# Antibody Fv edits against a Rieske domain-containing protein

The target is a Rieske domain-containing protein: MGVRIAGKKDVPEGGCIAVDTPDGRAVALFNVAGQIYALDNTCPHAGGPLGEGYLEDKTVTCPWHGWSFDVTTGECQNNPDAAAQCLKTTVQGEDVLID

Starting Fv (heavy chain H:, light chain L:, each numbered sequentially; target residues have no prefix): VH: QVQLQQSGAELVKPGASVKLSCKASGYTSTSYWIYWVKQRPGQGLEWIGEIRMLNDKTNFNEKFKSKATLTVDKSSSTAYMQLSSLTSEDSAVYYCTRWPPHDYWGQGTLVTVSA VL: DIQMTQSPASLSVSVGETVTITCRASENIDDALAWYQQKQGKSPQLLVYAADFLADGVPSRFSGSGSGTQYSLKINSLQSEDFGSYYCQHNIGHVWTFGGGTKLEIK

This is the structural model for those sequences.
């Protein structure tokens, strides 16, 4: 069904990583209180890697220019007309899968 | 409260190496980057490179790629910069800084290279 | 590499005056520009990020503006604590460059 893109242990609680899917999509994974969330890794501001950002609670800040996003909704704090793209993932055993 | 505490001043001879430290405290996550900046006396700021505490990923200013080595110790929340083959051009204050989302700077470490 | 041309290199002004410092990039940097203040003997501090966003705790008399290749830092009604050096810095694609700096002195 879905494609494995990471192990659960690759995304420690309060941490985030950037991964590529086998078909070349760039995905940011976030662990918020044990739950895995995913965004398109490309920051809508200037393309910075959201999965390499600083995660605090459910807010990630892009490492390039400091725009911040709610990882559960994609909502941007800096520009109400911008949003990061939410992606659906599922956890199956030790695996994080994406459709 | 977030704090970056840098190691003390260094007086070293040309050709030696020195290892500077930057201890981070007050963080709840390892997802941050530590950035290193050089400032010679009376001069501007130069970016050396960056390292991510979570996964040791690094990026360098090409000018410093052969001069500086960046490492981290997650267990002590400490970043290190080793400067090799020191010359008088390396005499400077070296800052560590963390960003984003808020800017925090260490107090700076003075390195003096003297024959 | 992207070159950053910061001007003026120094400026002598009185308290209460309005100051504008400029930074020009050799190519479009997509608002990837920050401004830092450094007081004598102190570490730098961030004033502005992403061209026009004020960092936390920065007084509203500071403002950033610009786009593309042209950026400015404006200080309205200069205060005595605003002396020091100011640096622009770009960051796009992990290529970080500081401008040459502007030394702001009291007249």
């Amino acid at each position: 069904m879905g494609v494995r893109i990471a192990g659960k242990k690759d995304v420690p609680e309060g941490g985030c990583i950037a991964v590529d899917t086998p078909d070349g999509r760039a995905v940011a994974l976030f662990n918020v209180a044990g739950q895995i969330y995913a965004l398109d890794n490309t920051c809508p501001h200037a393309g910075g890697p959201l999965g390499e950002g600083y995660l605090e609670d459910k807010t990630v800040t892009c490492p390039w220019h400091g725009w911040s996003f709610d990882v559960t909704t994609g909502e941007c704090q800096n520009n109400p007309d911008a949003a990061a793209q939410c992606l659906k993932t599922t956890v199956q055993g030790e695996d994080v899968l994406i459709d | 409260q977030v704090q970056l505490q840098q190691s003390g001043a260094e007086l070293v001879k040309p050709g030696a190496s020195v290892k500077l430290s930057c201890k981070a405290s007050g963080y709840t996550s390892t997802s941050y980057w530590i950035y290193w900046v050089k400032q010679r006396p009376g001069q501007g700021l130069e970016w050396i490179g960056e390292i991510r505490m979570l996964n040791d990923k690094t990026n360098f200013n090409e000018k410093f790629k052969s001069k500086a080595t960046l490492t981290v110790d997650k267990s002590s929340s400490t970043a290190y910069m080793q400067l090799s083959s020191l010359t008088s051009e390396d005499s400077a204050v070296y800052y560590c800084t963390r960003w984003p989302p808020h800017d925090y700077w260490g107090q700076g470490t003075l390195v003096t290279v003297s024959a | 590499d992207i070159q950053m041309t910061q001007s003026p290199a120094s400026l002598s002004v009185s308290v209460g005056e309005t100051v504008t410092i400029t930074c020009r990039a050799s190519e479009n940097i997509d608002d990837a520009l920050a401004w830092y203040q450094q007081k004598q003997g102190k570490s730098p501090q961030l004033l502005v990020y992403a061209a026009d966003f004020l960092a936390d705790g920065v007084p509203s008399r500071f403002s950033g503006s610009g786009s593309g290749t042209q950026y400015s830092l404006k200080i309205n009604s200069l205060q005595s604590e605003d002396f020091g050096s100011y640096y622009c810095q770009h960051n796009i694609g992990h290529v970080w460059t500081f401008g040459g700096g502007t030394k702001l002195e009291i007249k």

Every structure and binding effect described here is a computational prediction, not a measurement.

## Mutant 1

Changing H:leucine 54 to methionine and H:lysine 57 to serine leaves predicted affinity level with the template, the best design so far. H:Met54 extends its packing from Pro12 to Gly15 and Cys16, while H:Ser57 gives up the salt bridge to Glu52. Gain and loss may cancel, and neither edit is kept.

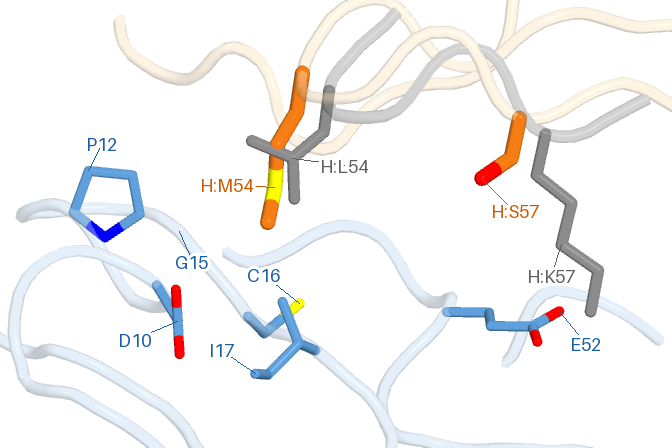
H:leucine 54 to methionine and H:lysine 57 to serine near Pro12, Cys16 and Glu52, with old side chains gray, new ones orange and target residues blue. Here and below, any dashes link polar atoms that lie close in one sampled model; the text counts only contacts that most of the models share.

## Mutant 2

With H:tyrosine 35 to glutamate and H:leucine 54 to glutamate, the mutant scores far below the template. H:Tyr35 grazes Pro63 and H:Leu54 rests on Pro12, but the mutant cannot be placed reliably. Putting charges beside these nonpolar rings may be costly.

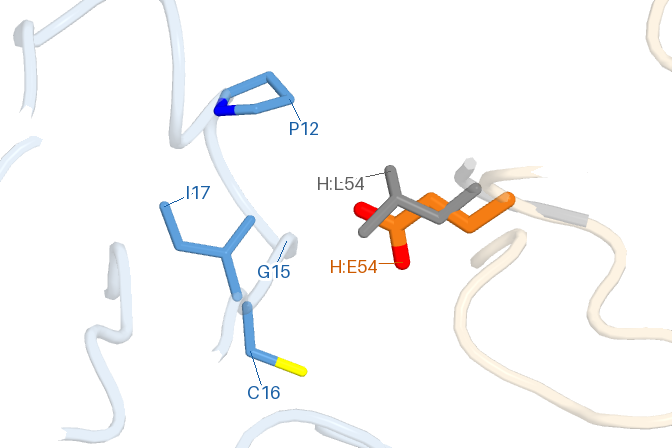
H:leucine 54 to glutamate, beside Pro12, Cys16 and Ile17.

## Mutant 3

L:aspartate 30 to glutamate is predicted to make little difference. A glancing contact with His45 becomes a backbone hydrogen bond, with the charge unchanged. The template keeps aspartate.

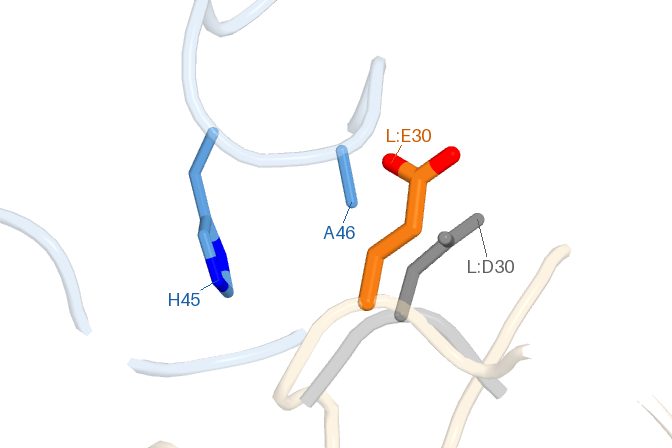
L:aspartate 30 to glutamate, with His45 and Ala46.

## Mutant 4

L:tyrosine 49 to glutamine scores about the same as the template and is not kept. The framework tyrosine lies against Gly66, whereas glutamine only brushes His65 and Gly66. L:Phe53 also leaves Asn78, suggesting that this packing contributes little.

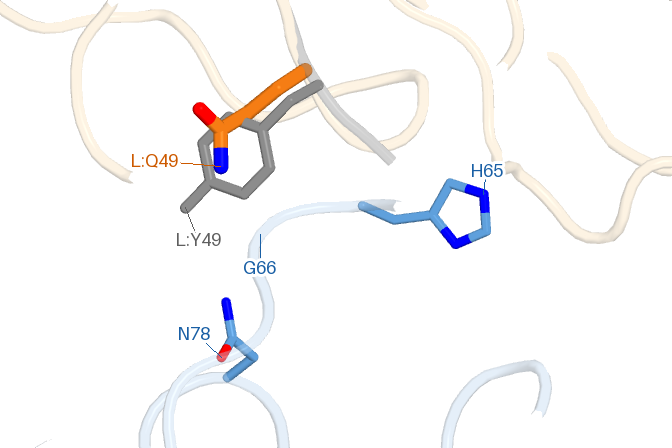
L:tyrosine 49 to glutamine, near His65, Gly66 and Asn78.

## Mutant 5

Together, H:tyrosine 32 to tryptophan and H:tyrosine 35 to phenylalanine are expected to hurt binding. H:Trp32 still meets Tyr54, but H:Phe35 loses a faint contact with Pro63, and H:Trp99 comes away from Trp64 and His65. The larger ring or the missing hydroxyl may shift the neighboring loops.

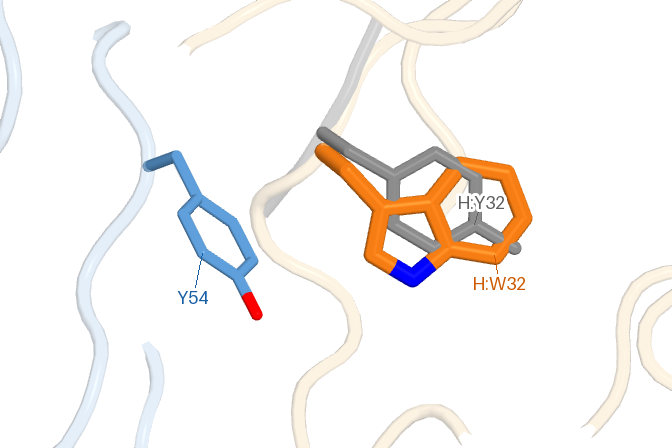
H:tyrosine 32 to tryptophan, next to Tyr54.

## Mutant 6

After H:arginine 52 to lysine and H:tryptophan 99 to phenylalanine, predicted affinity decreases sharply. H:Lys52 keeps hydrogen bonds to the backbone of Cys16 and Gly51, loses the one to Gly53, and forms a salt bridge with Glu52. H:Phe99 sits on Pro63 instead of covering Trp64, His65 and Gly66. That lost coverage is a plausible cause, though either edit could be responsible.

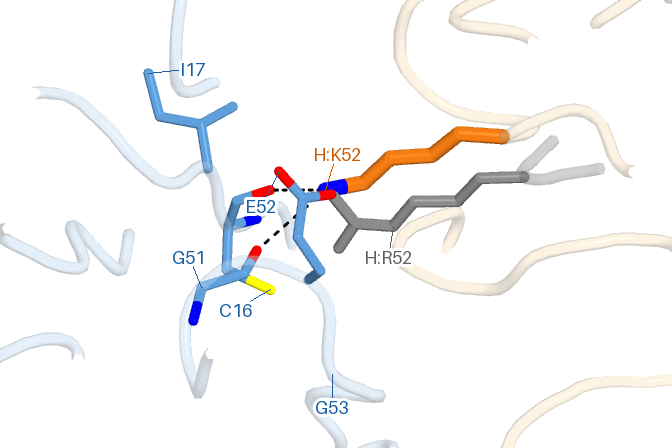
H:arginine 52 to lysine, among Cys16, Gly51, Glu52 and Gly53.

## Mutant 7

H:lysine 57 to methionine with L:glycine 93 to asparagine is predicted to be neutral, so the template stands. H:Met57 stays against Glu52 without the salt bridge, and L:Asn93 meets Trp64 more fully than glycine does. As in mutant 1, the salt bridge appears dispensable.

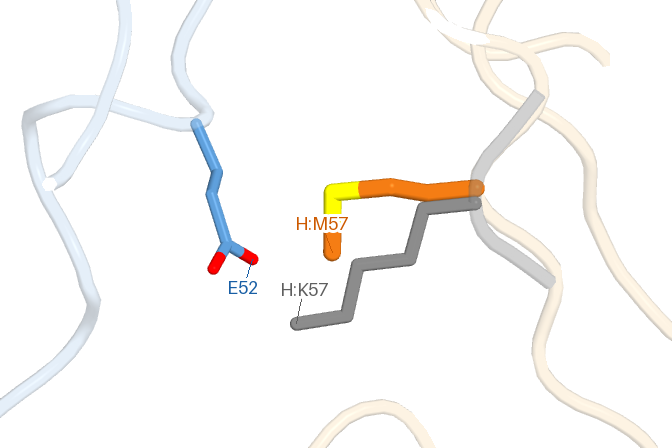
H:lysine 57 to methionine, beside Glu52.

## Mutant 8

H:arginine 98 to tyrosine scores level with the template and is not adopted. The new ring preserves packing against Tyr54 but drops the hydrogen bond to it, so neither that bond nor the charge seems essential.

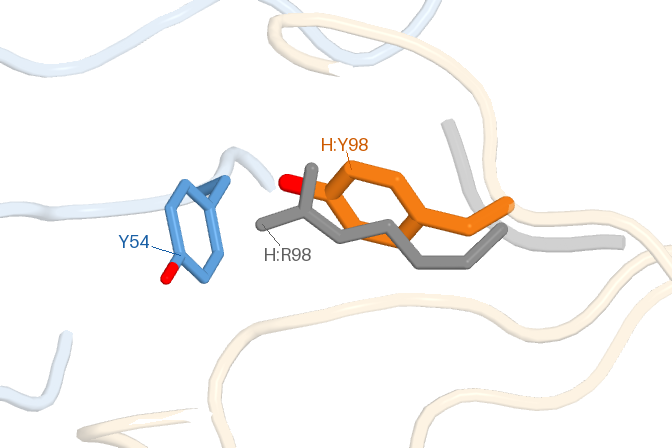
H:arginine 98 to tyrosine, with Tyr54.

## Mutant 9

H:arginine 52 to methionine is predicted to stabilize the complex, and the mutant becomes the template. Methionine stays against Glu52 but gives up hydrogen bonds to the backbone of Cys16, Gly51 and Gly53. Meanwhile, H:Ser31 switches its hydrogen bond from the backbone of Leu55 to that of Cys16, and H:Trp99 bonds to the Pro63 backbone. Arginine's bonds may not repay the cost of stripping water from its charge.

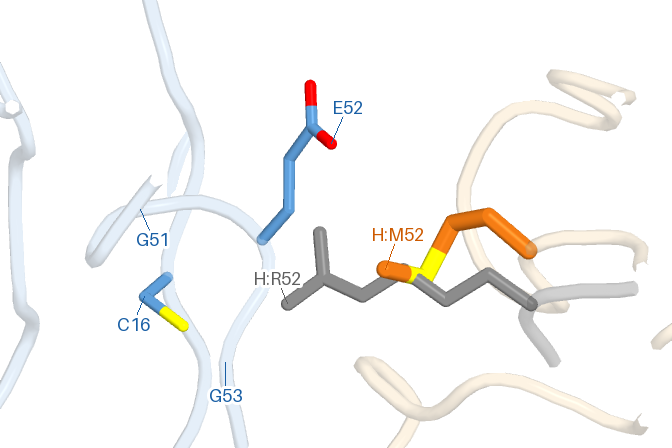
H:arginine 52 to methionine, among Cys16, Gly51, Glu52 and Gly53.

## Mutant 10

H:serine 29 to valine plus H:proline 100 to valine is expected to hurt greatly. In the template, H:Ser29 touches Tyr54 and H:Pro100 fits against Thr61 and Pro63; the mutant has no dependable binding geometry. Losing proline may loosen CDR-H3, although the other valine could also contribute.

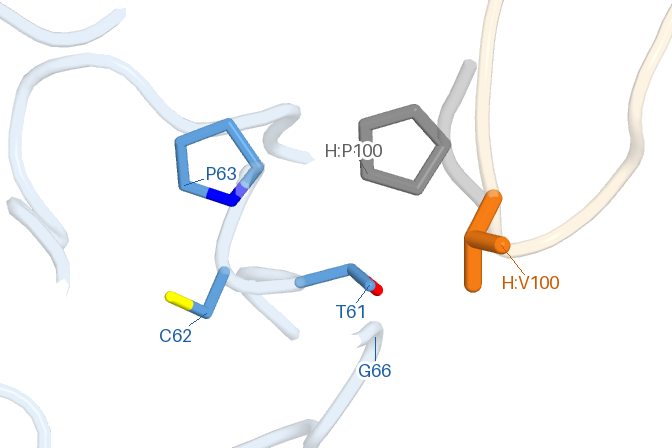
H:proline 100 to valine, overlaid on the template's pose near Thr61 and Pro63.

## Mutant 11

Combining H:serine 29 to tyrosine with L:glycine 93 to valine scores far below the template. The original residues touch Tyr54 and make a backbone hydrogen bond to Trp64, respectively, while the new contacts are uncertain. Both mutants that enlarge H:Ser29 fare badly, hinting at limited room, but each carries a second edit.

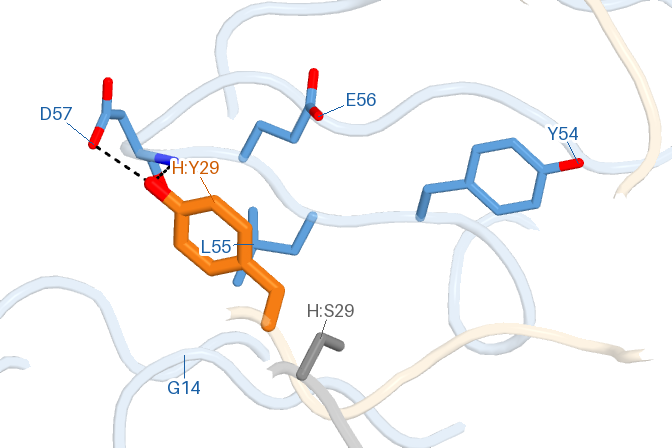
H:serine 29 to tyrosine, near Gly14, Tyr54 and Leu55.

## Mutant 12

With L:aspartate 31 to asparagine and L:phenylalanine 53 to leucine, predicted affinity decreases. L:Asn31 loses a marginal contact with His45, and L:Leu53 meets Asn78 as phenylalanine does. These small changes do not clearly explain the result.

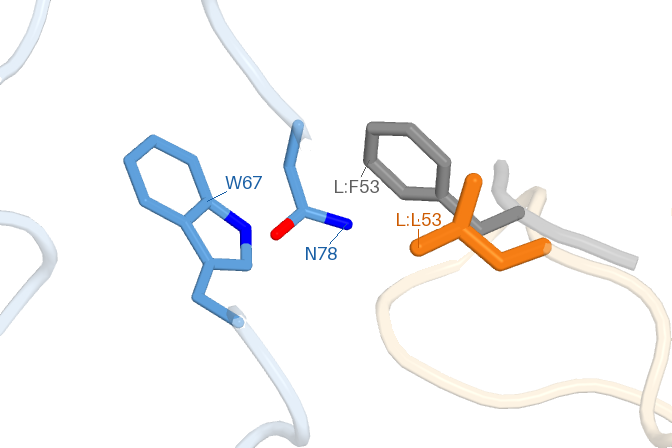
L:phenylalanine 53 to leucine, with Trp67 and Asn78.

## Mutant 13

L:alanine 32 to valine and L:phenylalanine 53 to asparagine are predicted to destabilize the complex severely. The template rests L:Ala32 on His65 and L:Phe53 on Asn78, but the mutant's placement is unresolved. Branched valine might crowd His65, or asparagine might be a poor substitute for the aromatic ring.

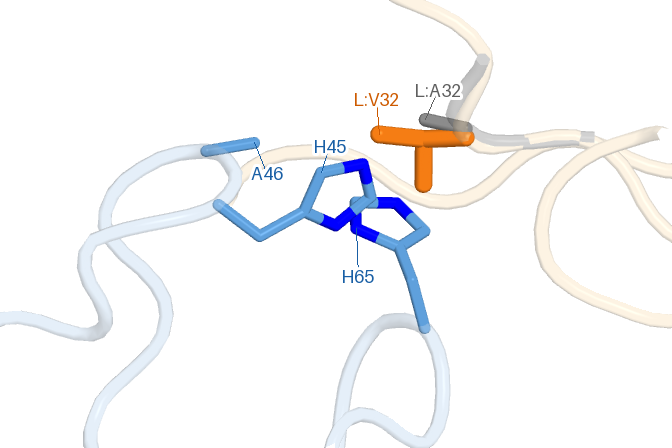
L:alanine 32 to valine, overlaid on the template's pose near His45 and His65.

## Mutant 14

Pairing H:proline 101 to leucine with L:asparagine 91 to phenylalanine brings a large decrease in predicted affinity. H:Pro101 lies against Tyr54 and Thr61, while L:Asn91 contacts Trp64 and hydrogen-bonds to His65. No trustworthy model of the new contacts emerges. Added bulk, lost loop rigidity and the missing amide are all possible causes.

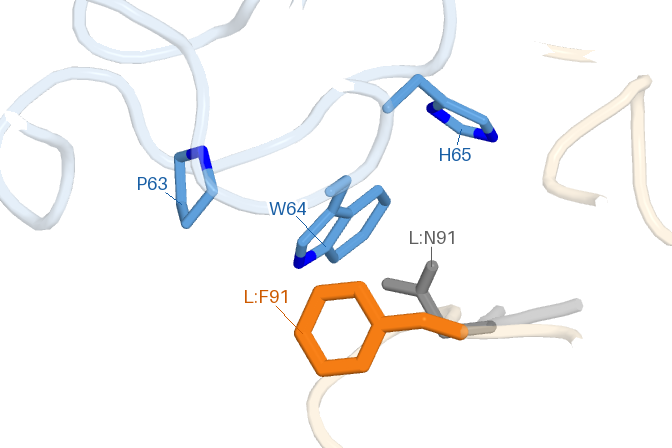
L:asparagine 91 to phenylalanine, beside Pro63, Trp64 and His65.

## Mutant 15

With H:serine 31 to threonine and L:isoleucine 92 to lysine, predicted affinity increases, and both edits enter the template. H:Thr31 retains the hydrogen bond to the Cys16 backbone and adds packing against Cys16 and Glu52. Neither L:Ile92 nor L:Lys92 makes a lasting target contact. Threonine's extra methyl group offers an explanation, but the edits are not tested separately.

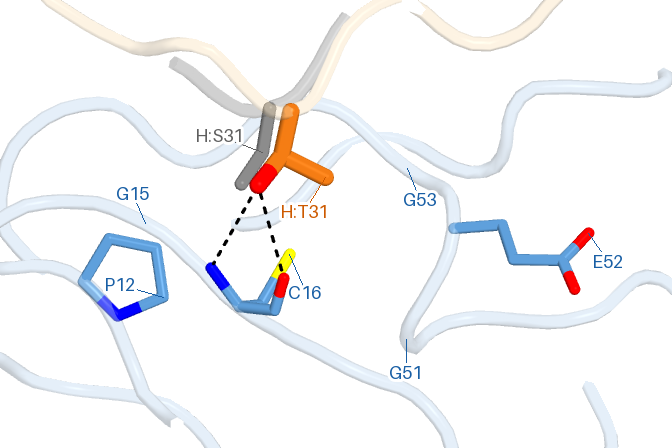
H:serine 31 to threonine, near Cys16 and Glu52.

## Mutant 16

H:leucine 54 to phenylalanine with L:alanine 50 to leucine is expected neither to help nor to hurt. Both positions go from grazing the target to packing against it, H:Phe54 at Pro12 and Ile17, and L:Leu50 at His65 and Trp67. However, L:Asp30 loses its backbone hydrogen bond to His45 and L:Tyr49 leaves Gly66, perhaps offsetting the gains. The template is unchanged.

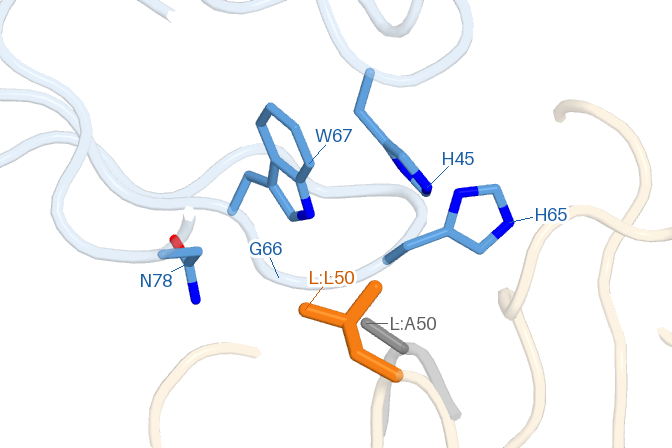
L:alanine 50 to leucine, with His65, Gly66 and Trp67.

## Mutant 17

H:tyrosine 32 to methionine with L:alanine 32 to glycine scores above the template, and both edits are kept. H:Met32 maintains packing against Tyr54, while L:Gly32 trades alanine's packing on His65 for a light touch on His45 and His65. H:Trp33 now reaches Pro63, and L:His90 reaches His65. The slimmer residues may together let their neighbors settle closer.

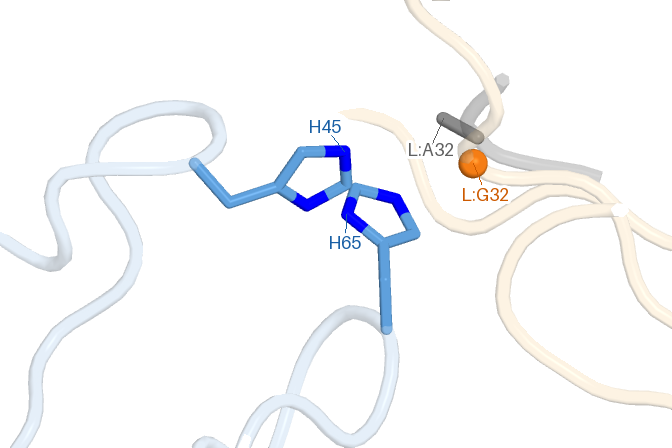
L:alanine 32 to glycine, beside His45 and His65.

## What the predictions favor

Mutant 17 is the best design and scores far above the start. It carries H:Thr31, H:Met32, H:Met52, L:Gly32 and L:Lys92.

Final sequence: VH: QVQLQQSGAELVKPGASVKLSCKASGYTSTTMWIYWVKQRPGQGLEWIGEIMMLNDKTNFNEKFKSKATLTVDKSSSTAYMQLSSLTSEDSAVYYCTRWPPHDYWGQGTLVTVSA VL: DIQMTQSPASLSVSVGETVTITCRASENIDDGLAWYQQKQGKSPQLLVYAADFLADGVPSRFSGSGSGTQYSLKINSLQSEDFGSYYCQHNKGHVWTFGGGTKLEIK

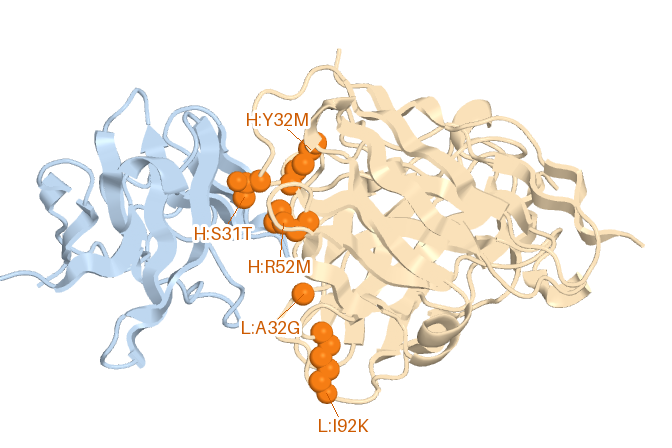
The final complex, with the target pale blue, the binder pale orange and side chains that differ from the start as orange spheres.

Around Cys16, Glu52 and Tyr54, the predictions favor uncharged packing groups backed by hydrogen bonds to the target backbone. H:Met52 is the clearest case because it is tested alone. Small, polar H:Thr31 and flexible H:Met32 come from favorable pairs, and H:Trp33 supplies both packing and a hydrogen bond. The charges of H:Lys57 and H:Arg98 appear optional.

Along Thr61 to Gly66, the favored design keeps the broad ring of H:Trp99, rigid H:Pro100 and H:Pro101, and polar L:Asn91, flanked by L:His90 and L:His94. It also has tiny L:Gly32 near His65 and aromatic L:Phe53 on Asn78.

The predictions discourage glutamate in place of H:Tyr35 and H:Leu54, added bulk at H:Ser29, H:Met32 or L:Gly32, and replacing H:Trp99, either proline, L:Phe53 or L:Asn91. These warnings all rest on paired edits, so the blame for any single position is uncertain.